The target is a bacterial protein, Peptidase C-terminal archaeal/bacterial domain-containing protein.

Target sequence: MAISSPDGDVTMGMERVDTGKDLISPSSGYTDWVGTIPVTGAYQLIISTNNPDTYYFLMLEIPANIFFETGATSETISGYVEVFQDFHPDVITRVRYMAYAREDQTMEISLGSPNLDSLAIGVIGQSDGKEYINYEVKSNHFEMDLPSTQGYFIDIYSVGGVSTDFSLQVEIE

Starting nanobody, numbered sequentially along the chain: EVQLVESGGGLVQAGESLRLSCAASGSKTNFLEVGWYRQPPGKQREGVAAIVADTVTTYAESVKGRFAISKANAKNTVYLQMNSLRPEDTAVYYCKVQRLSREYWGQGTQVTVSS

In silico complex, binder last:
Amino acid sequence: MAISSPDGDVTMGMERVDTGKDLISPSSGYTDWVGTIPVTGAYQLIISTNNPDTYYFLMLEIPANIFFETGATSETISGYVEVFQDFHPDVITRVRYMAYAREDQTMEISLGSPNLDSLAIGVIGQSDGKEYINYEVKSNHFEMDLPSTQGYFIDIYSVGGVSTDFSLQVEIE
Amino acid sequence: EVQLVESGGGLVQAGESLRLSCAASGSKTNFLEVGWYRQPPGKQREGVAAIVADTVTTYAESVKGRFAISKANAKNTVYLQMNSLRPEDTAVYYCKVQRLSREYWGQGTQVTVSS
């Protein structure tokens, strides 16, 4: 989750609606946060500034889990990546998925899109934080024998400055 | 392993319609992309229509408004409805599917449009 503004003076907080307990303190001055929601429930976002005539852009992302049925080794998912370059031309937007996989399995990923050459794959180990491939490679496919049992973030970046539909196909064997 | 069988080709008069079918079989038939290509006599194979990103259809400019691609996932079948056929549409029509990084092609079905 991230917020931006012309002067960088808009910050965010998050609290649980039913208790009022802060997950992110509104007074902490945060402009970004990555974390896990600890308890299922309603949460509200608090946008704060000392600049009464400013505006902001908020990005909120919840990774989608990829689940395979028993006996299935692949899944195909429809997605859409949207570009918000009007406020932050240097921001590369993404859609994030997560798949759990075991050491010594082979992960294979491919993309389909009417704008395929504007998309790139990233893969990051959730537990080890290691980038197995990043968006600068500009690849629309990925294949690797996995070194660890962990969750893997699978990121679909728009590197060509276009918003587009895509299909993501993942096989883990 | 994916196997594709096209059907529905034939000889028709200009202005008539045909519906091509492509039946997919094999152990893994969830496809990233499906499409139709054609090879006119003496020319290179060219794209005709595709379904990408699950539901986004694309068409060659020369067939827009006349051709419609669709699929029936329960039957693992891709269709090409060809209306208002012209002699220029005469070609061998090929079904293509993509799974992961691999492409699979059918053997083709002949479409001949007489004036």

Every structure and outcome here is a computed prediction, and none has been confirmed by experiment.

The interface with the target after K28Q, F31M and L32D is predicted to be less stable than in the starting nanobody, which remains our working design. All three mutations lie in the binder's CDR1. There, Lys28 forms salt bridges with target Glu171 and Glu173, Phe31 only grazes the surface, and Leu32 rests against target Ser110, Leu111, Gly112, Ser167 and Gln169. The variant cannot be placed reliably on the target. Losing the lysine's charge and burying an aspartate could both be costly, but their effects are not separated.

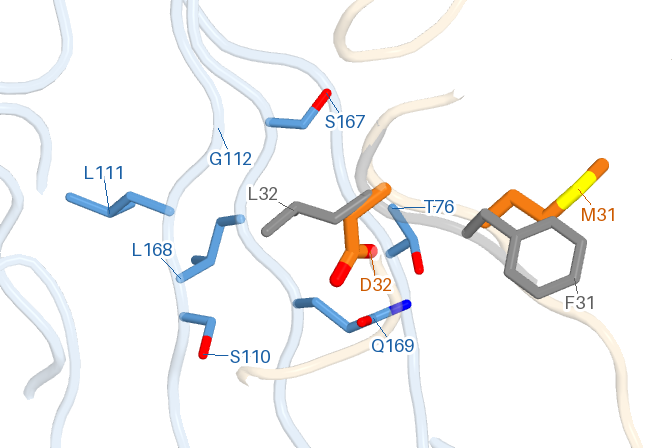
L32D and F31M laid onto the earlier pose, with old side chains in gray, new ones in orange, and target residues including Thr76, Leu111 and Gln169 in blue. In every panel, a dashed line is a polar contact in that particular model; the text follows the consensus of the predictions, so the two can differ.

With F31N, L32V and A53G in place, the target is expected to be engaged less well than by the working design. Valine shortens the well-seated binder Leu32, and asparagine replaces a ring that hardly reaches the target. In CDR2, glycine strips the methyl from Ala53, which lies against target Asp165 and Phe166. No dependable pose emerges, and we cannot assign the loss to any one mutation.

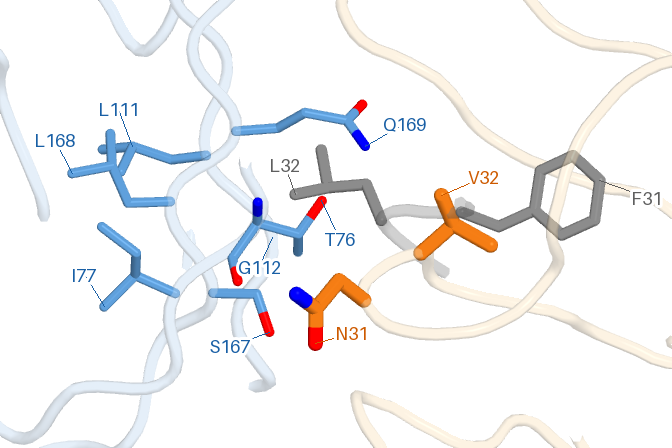
L32V and F31N overlaid on the earlier pose, near target Thr76, Leu111, Ser167 and Gln169.

N30Y, compared with the working design, is predicted to reduce affinity for the target. Binder Asn30, in CDR1, hydrogen-bonds to target Ser74 and Thr76 and has a backbone hydrogen bond with Gln169. The tyrosine variant has no trustworthy pose, but a large ring probably cannot fit where a short amide meets these strand hydroxyls.

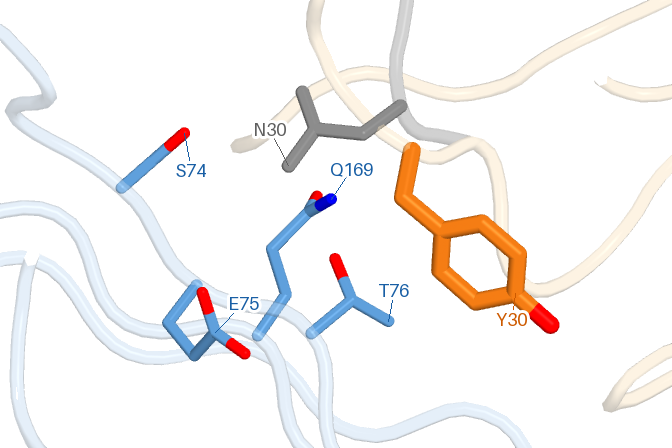
N30Y superimposed on the earlier pose, beside target Ser74, Thr76 and Gln169.

The binder with K28R, R99S and S101D is expected to bind less avidly than the working design. In CDR3, Arg99 hydrogen-bonds to target Ser74 and pairs with Glu171, while Ser101 makes a backbone hydrogen bond with target Ser110. Arginine at binder position 28 retains the positive charge facing the target's glutamates, whereas serine at 99 gives one up. That is a plausible cost, though the pose is uncertain and the mutations come together.

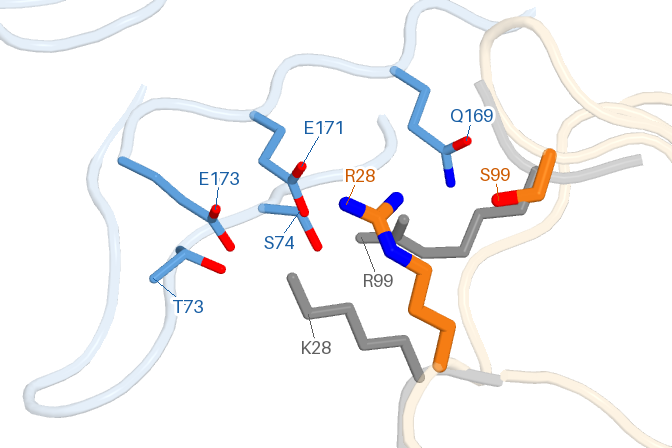
R99S and K28R laid onto the earlier pose, with target Ser74, Glu171 and Glu173.

With N30A introduced, the predicted affinity of the binder falls. Alanine has no polar group to continue the hydrogen bonds from binder Asn30 to target Ser74 and Thr76, and the variant finds no convincing placement. Since a small residue loses just as tyrosine does, crowding alone is unlikely to explain this position; the amide itself seems to contribute.

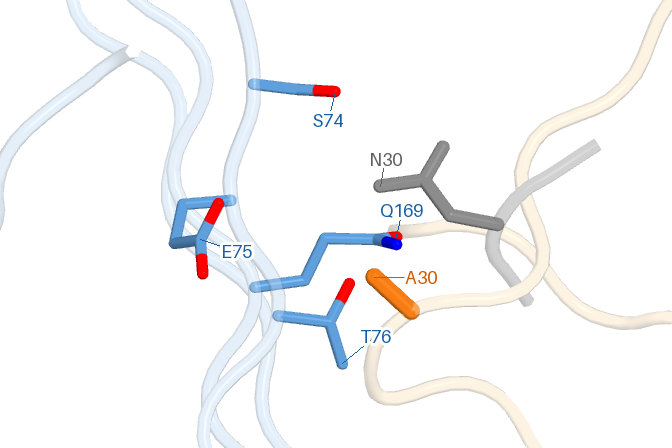
N30A overlaid on the earlier pose, beside target Ser74, Thr76 and Gln169.

If we introduce N30Q, what we see is looser predicted binding. Glutamine keeps the amide of binder Asn30 but carries it one methylene farther out. Its contacts cannot be read with confidence, so we can only infer that reach matters near target Ser74 and Thr76. Hydrogen bonds depend on distance and angle as well as on chemical group.

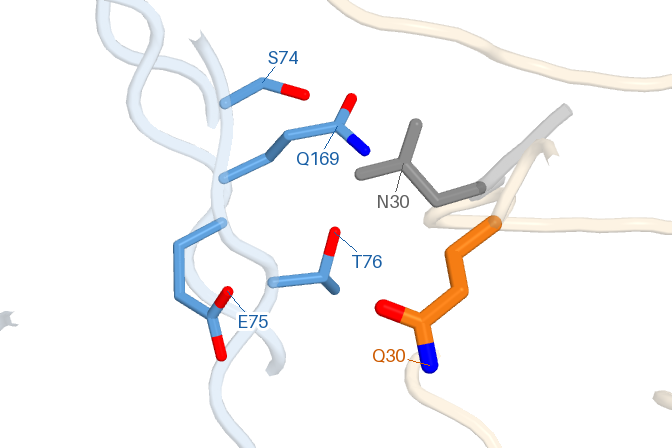
N30Q superimposed on the earlier pose, with target Ser74, Glu75, Thr76 and Gln169.

The modelled interface after R99Q is plausibly less stable. Binder Arg99 offers both a hydrogen bond to target Ser74 and a salt bridge to Glu171. Glutamine can still donate hydrogen bonds, but it is shorter and neutral. Although the variant's pose is unresolved, this single mutation suggests that arginine's charge, its length or both are useful here.

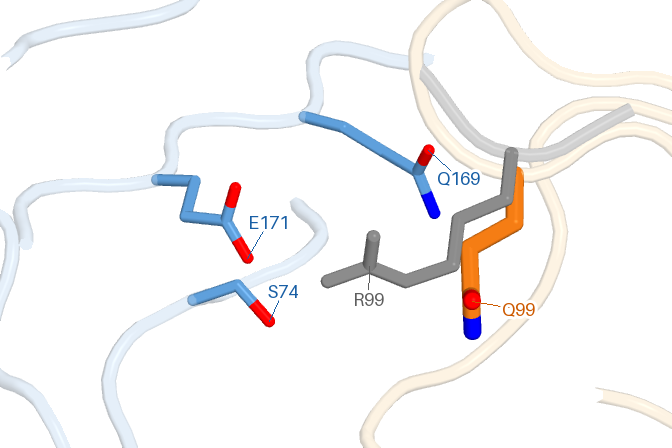
R99Q in close-up with target Ser74, Gln169 and Glu171.

With L32Y in place, the target is predicted to be engaged worse than by the working design. Binder Leu32 nestles between the target's Ser110 to Gly112 stretch and the strand bearing Ser167 and Gln169. No reliable pose is found with tyrosine. This patch may suit leucine's particular size and shape, which a long, rigid ring would not reproduce.

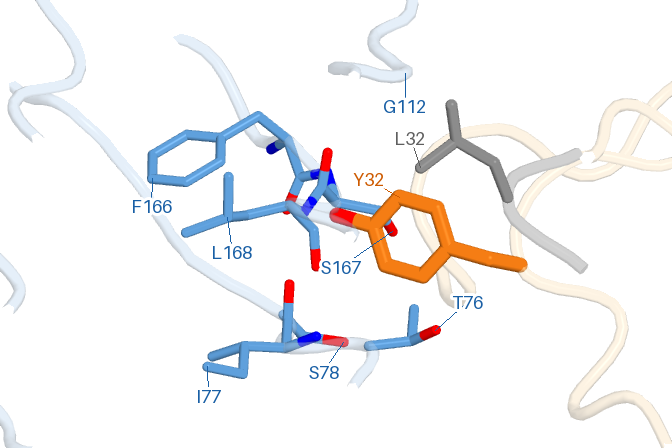
L32Y laid onto the earlier pose, among target residues including Thr76, Ser78, Gly112 and Ser167.

The combination of N30I, F31Y and S101Q, compared with the working design, is predicted to reduce affinity. Isoleucine cannot make the side-chain hydrogen bonds of binder Asn30, which could suffice to explain the loss, given the single mutations there. Without a credible pose, we learn little about tyrosine at the peripheral position 31 or glutamine next to target Ser110.

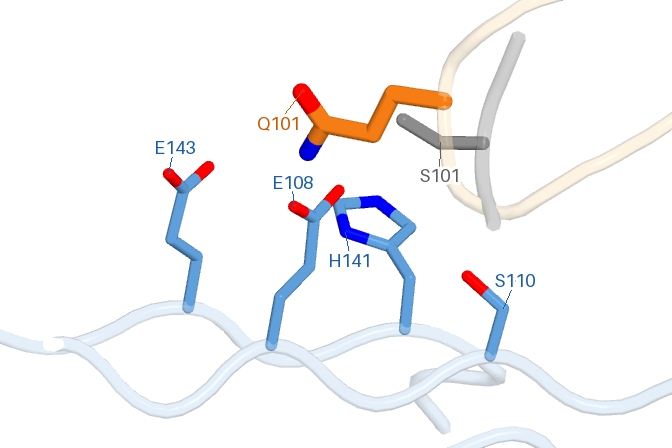
S101Q overlaid on the earlier pose, near target Glu108, Ser110, His141 and Glu143.

The binder with L100I is expected to bind less avidly than the working design. Leu100, in CDR3, lies across target Glu108, Gln169 and Glu171 and makes backbone hydrogen bonds with Ser110 and Gln169. Isoleucine is just as large but branches next to the main chain, which might disturb both the fit and those bonds. The variant yields no firm pose against which to check this.

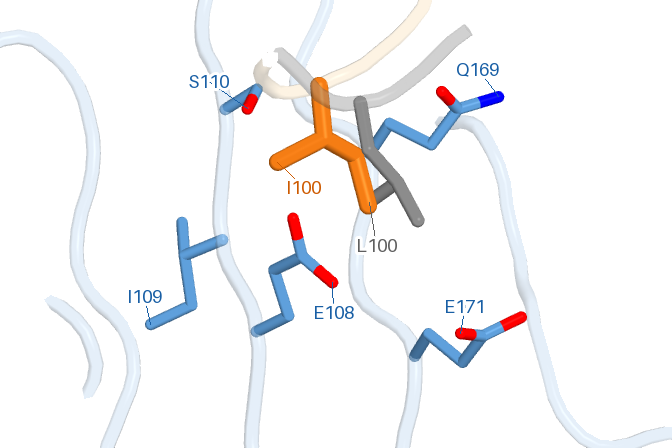
L100I superimposed on the earlier pose, with target Glu108, Ser110, Gln169 and Glu171.

With V52I, Q98R and S101D introduced, the predicted affinity rises, and this variant becomes the working design. In CDR2, Val52 touches the target loop residues Ser113 and Pro114, and the larger isoleucine also reaches Gly112. In CDR3, Gln98 has no lasting contact, whereas arginine is long enough to hydrogen-bond to the backbone of target Leu111. Binder Asp101 keeps the backbone bond with target Ser110 and now leans on His141. Each mutation adds a contact, so none can take the credit alone. S101D also belongs to an earlier losing variant, a reminder that a group's outcome need not apply to each member.

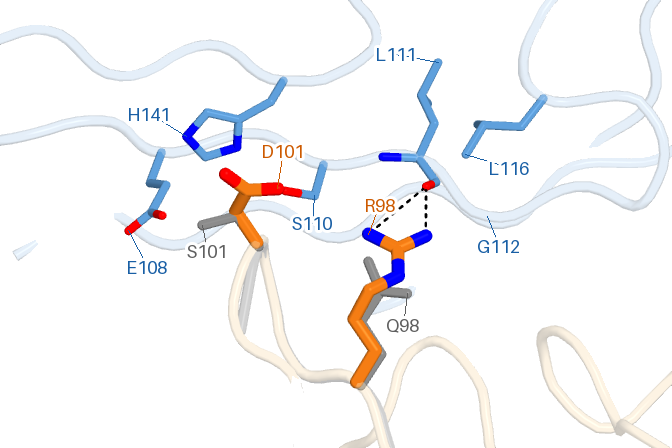
S101D and Q98R in close-up with target Glu108, Ser110, Leu111 and His141.

If we introduce A53G, what we see is tighter predicted binding, and the mutation is carried forward. Just before this change, binder Ala53 has a backbone hydrogen bond with target Ser78 and sits against Ser167. Glycine makes a backbone hydrogen bond with Ser167 instead. Removing the methyl may let CDR2 settle more comfortably along the strand. The earlier loss involving A53G may therefore reflect its companions, F31N and L32V, or the different background.

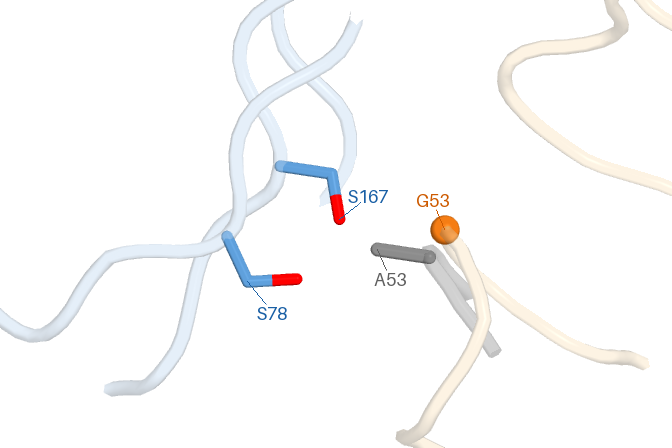
A53G in close-up with target Ser78 and Ser167.

The modelled interface after L100H is plausibly less stable, so leucine stays. Binder His100 keeps the contact with target Glu108 and the backbone bond with Gln169, touches Ile109 and Ser110, and adds hydrogen bonds to Ser110 and Glu171. However, leucine's backbone bond with Ser110 disappears. The new polar contacts may not repay that loss and the cost of taking histidine out of water. Together with L100I, this points to a preference for leucine's shape.

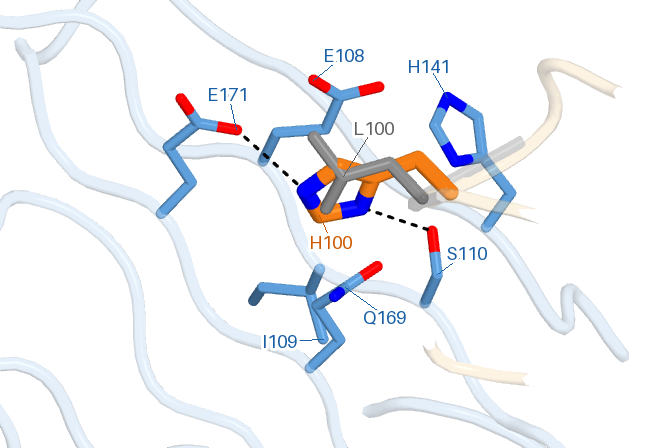
L100H among target Glu108, Ile109, Ser110, Gln169 and Glu171.

With V56I in place, the target is predicted to be engaged better, and the mutation joins the working design. Binder Val56, in CDR2, touches target Pro114 and Asp165; isoleucine keeps both and extends to Phe166. Elsewhere, binder Leu32 loses touch with target Gly112, and binder Ile52 with target Pro114. The extra nonpolar bulk probably fills this edge of the site well enough to outweigh those losses.

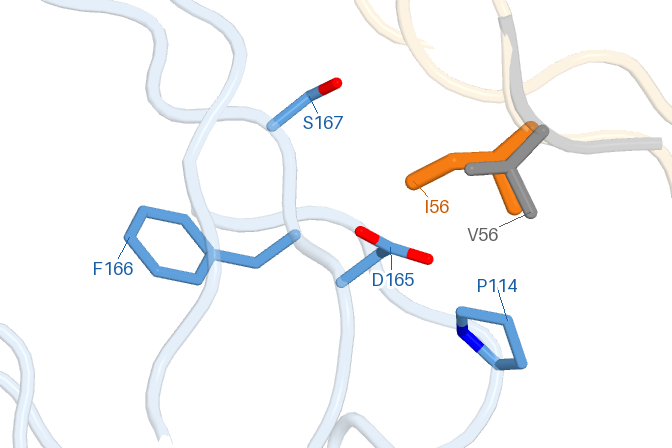
V56I beside target Pro114, Asp165, Phe166 and Ser167.

The combination of N30D, L32Y and D101E, compared with the working design, is predicted to reduce affinity greatly. Binder Asn30 at this stage bonds with target Ser74 and Gln169, and aspartate replaces its neutral amide with a charge. L32Y has already lost on its own. Binder Asp101 now hydrogen-bonds to target His141 but lies near the negative Glu108, so a longer glutamate could upset the bond or increase repulsion. The variant has no reliable pose, and any of these changes may contribute.

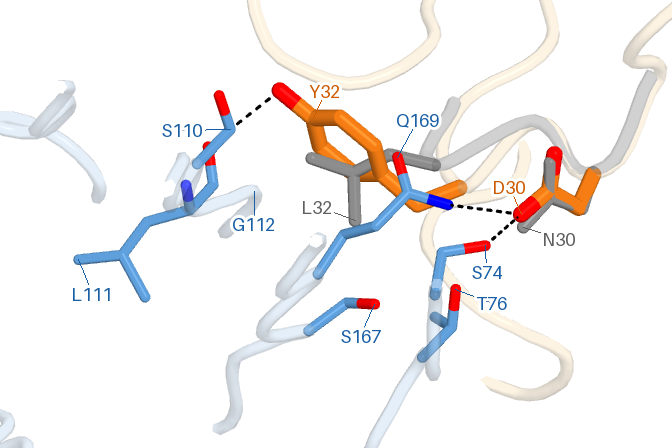
L32Y and N30D with target residues including Ser74, Thr76, Leu111 and Gln169.

The binder with N30F, T55V and R99V is expected to bind far less avidly than the working design. Binder Phe30 retains the backbone bond with target Gln169 but loses the hydrogen bond to Ser74. Binder Val99 gives up arginine's links to target Ser74 and Glu171 and merely brushes Gln169. Position 55, in CDR2, only skims target Ser78 with either side chain. Binder Lys28, though unchanged, also loses its salt bridges to Glu171 and Glu173, so the large drop probably reflects the unravelling of a shared polar network.

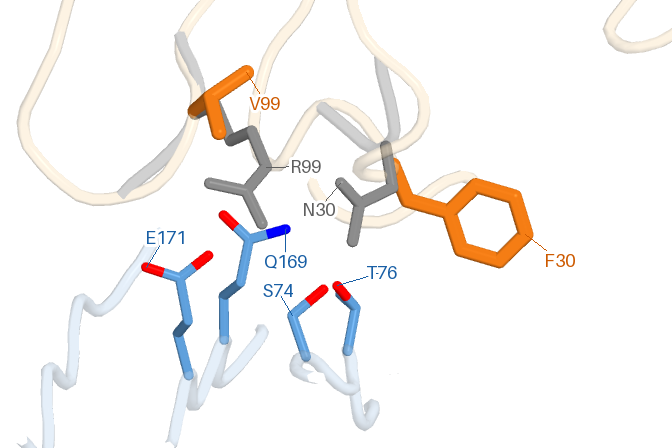
N30F and R99V with target Ser74, Thr76, Gln169 and Glu171.

The best design overall carries V52I, A53G, V56I, Q98R and S101D. It is predicted to bind far better than the starting nanobody, with moderate confidence in its modelled interface.

Final sequence: EVQLVESGGGLVQAGESLRLSCAASGSKTNFLEVGWYRQPPGKQREGVAAIIGDTITTYAESVKGRFAISKANAKNTVYLQMNSLRPEDTAVYYCKVRRLDREYWGQGTQVTVSS

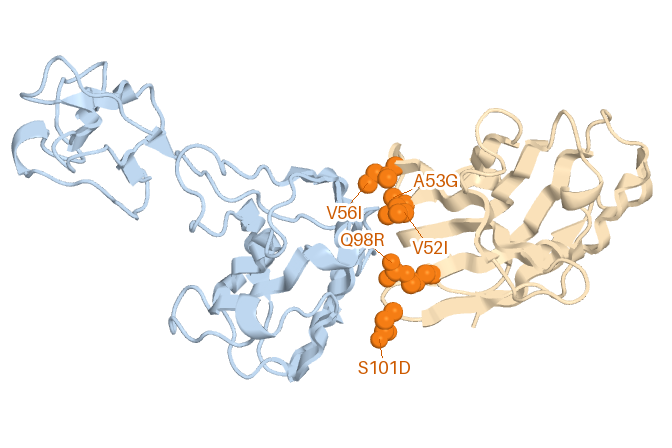
The whole final complex, with the target in pale blue, the binder in pale orange and the side chains that differ from the start as orange spheres.

Against this target, the predictions favor a binder that preserves a precise polar network. Binder Lys28 and Arg99 supply long, positive side chains to the acidic patch of target Glu171 and Glu173, and binder Asn30 offers a short amide to target Ser74. Leucine is preferred at binder positions 32 and 100, where it fits against the target's strands.

Around this core, the predictions favor glycine at 53 and isoleucine at 56, the latter reaching target Pro114 and Phe166. They also favor binder Ile52, Arg98 and Asp101 as a set, meeting target Gly112 and Ser113, the Leu111 backbone, and His141, respectively. They weigh against resizing Asn30, removing the charge at 99, and putting rings in place of either leucine. Even conservative swaps such as N30Q and L100I are disfavored in the core, while the predicted gains come from adjusting the residues around it.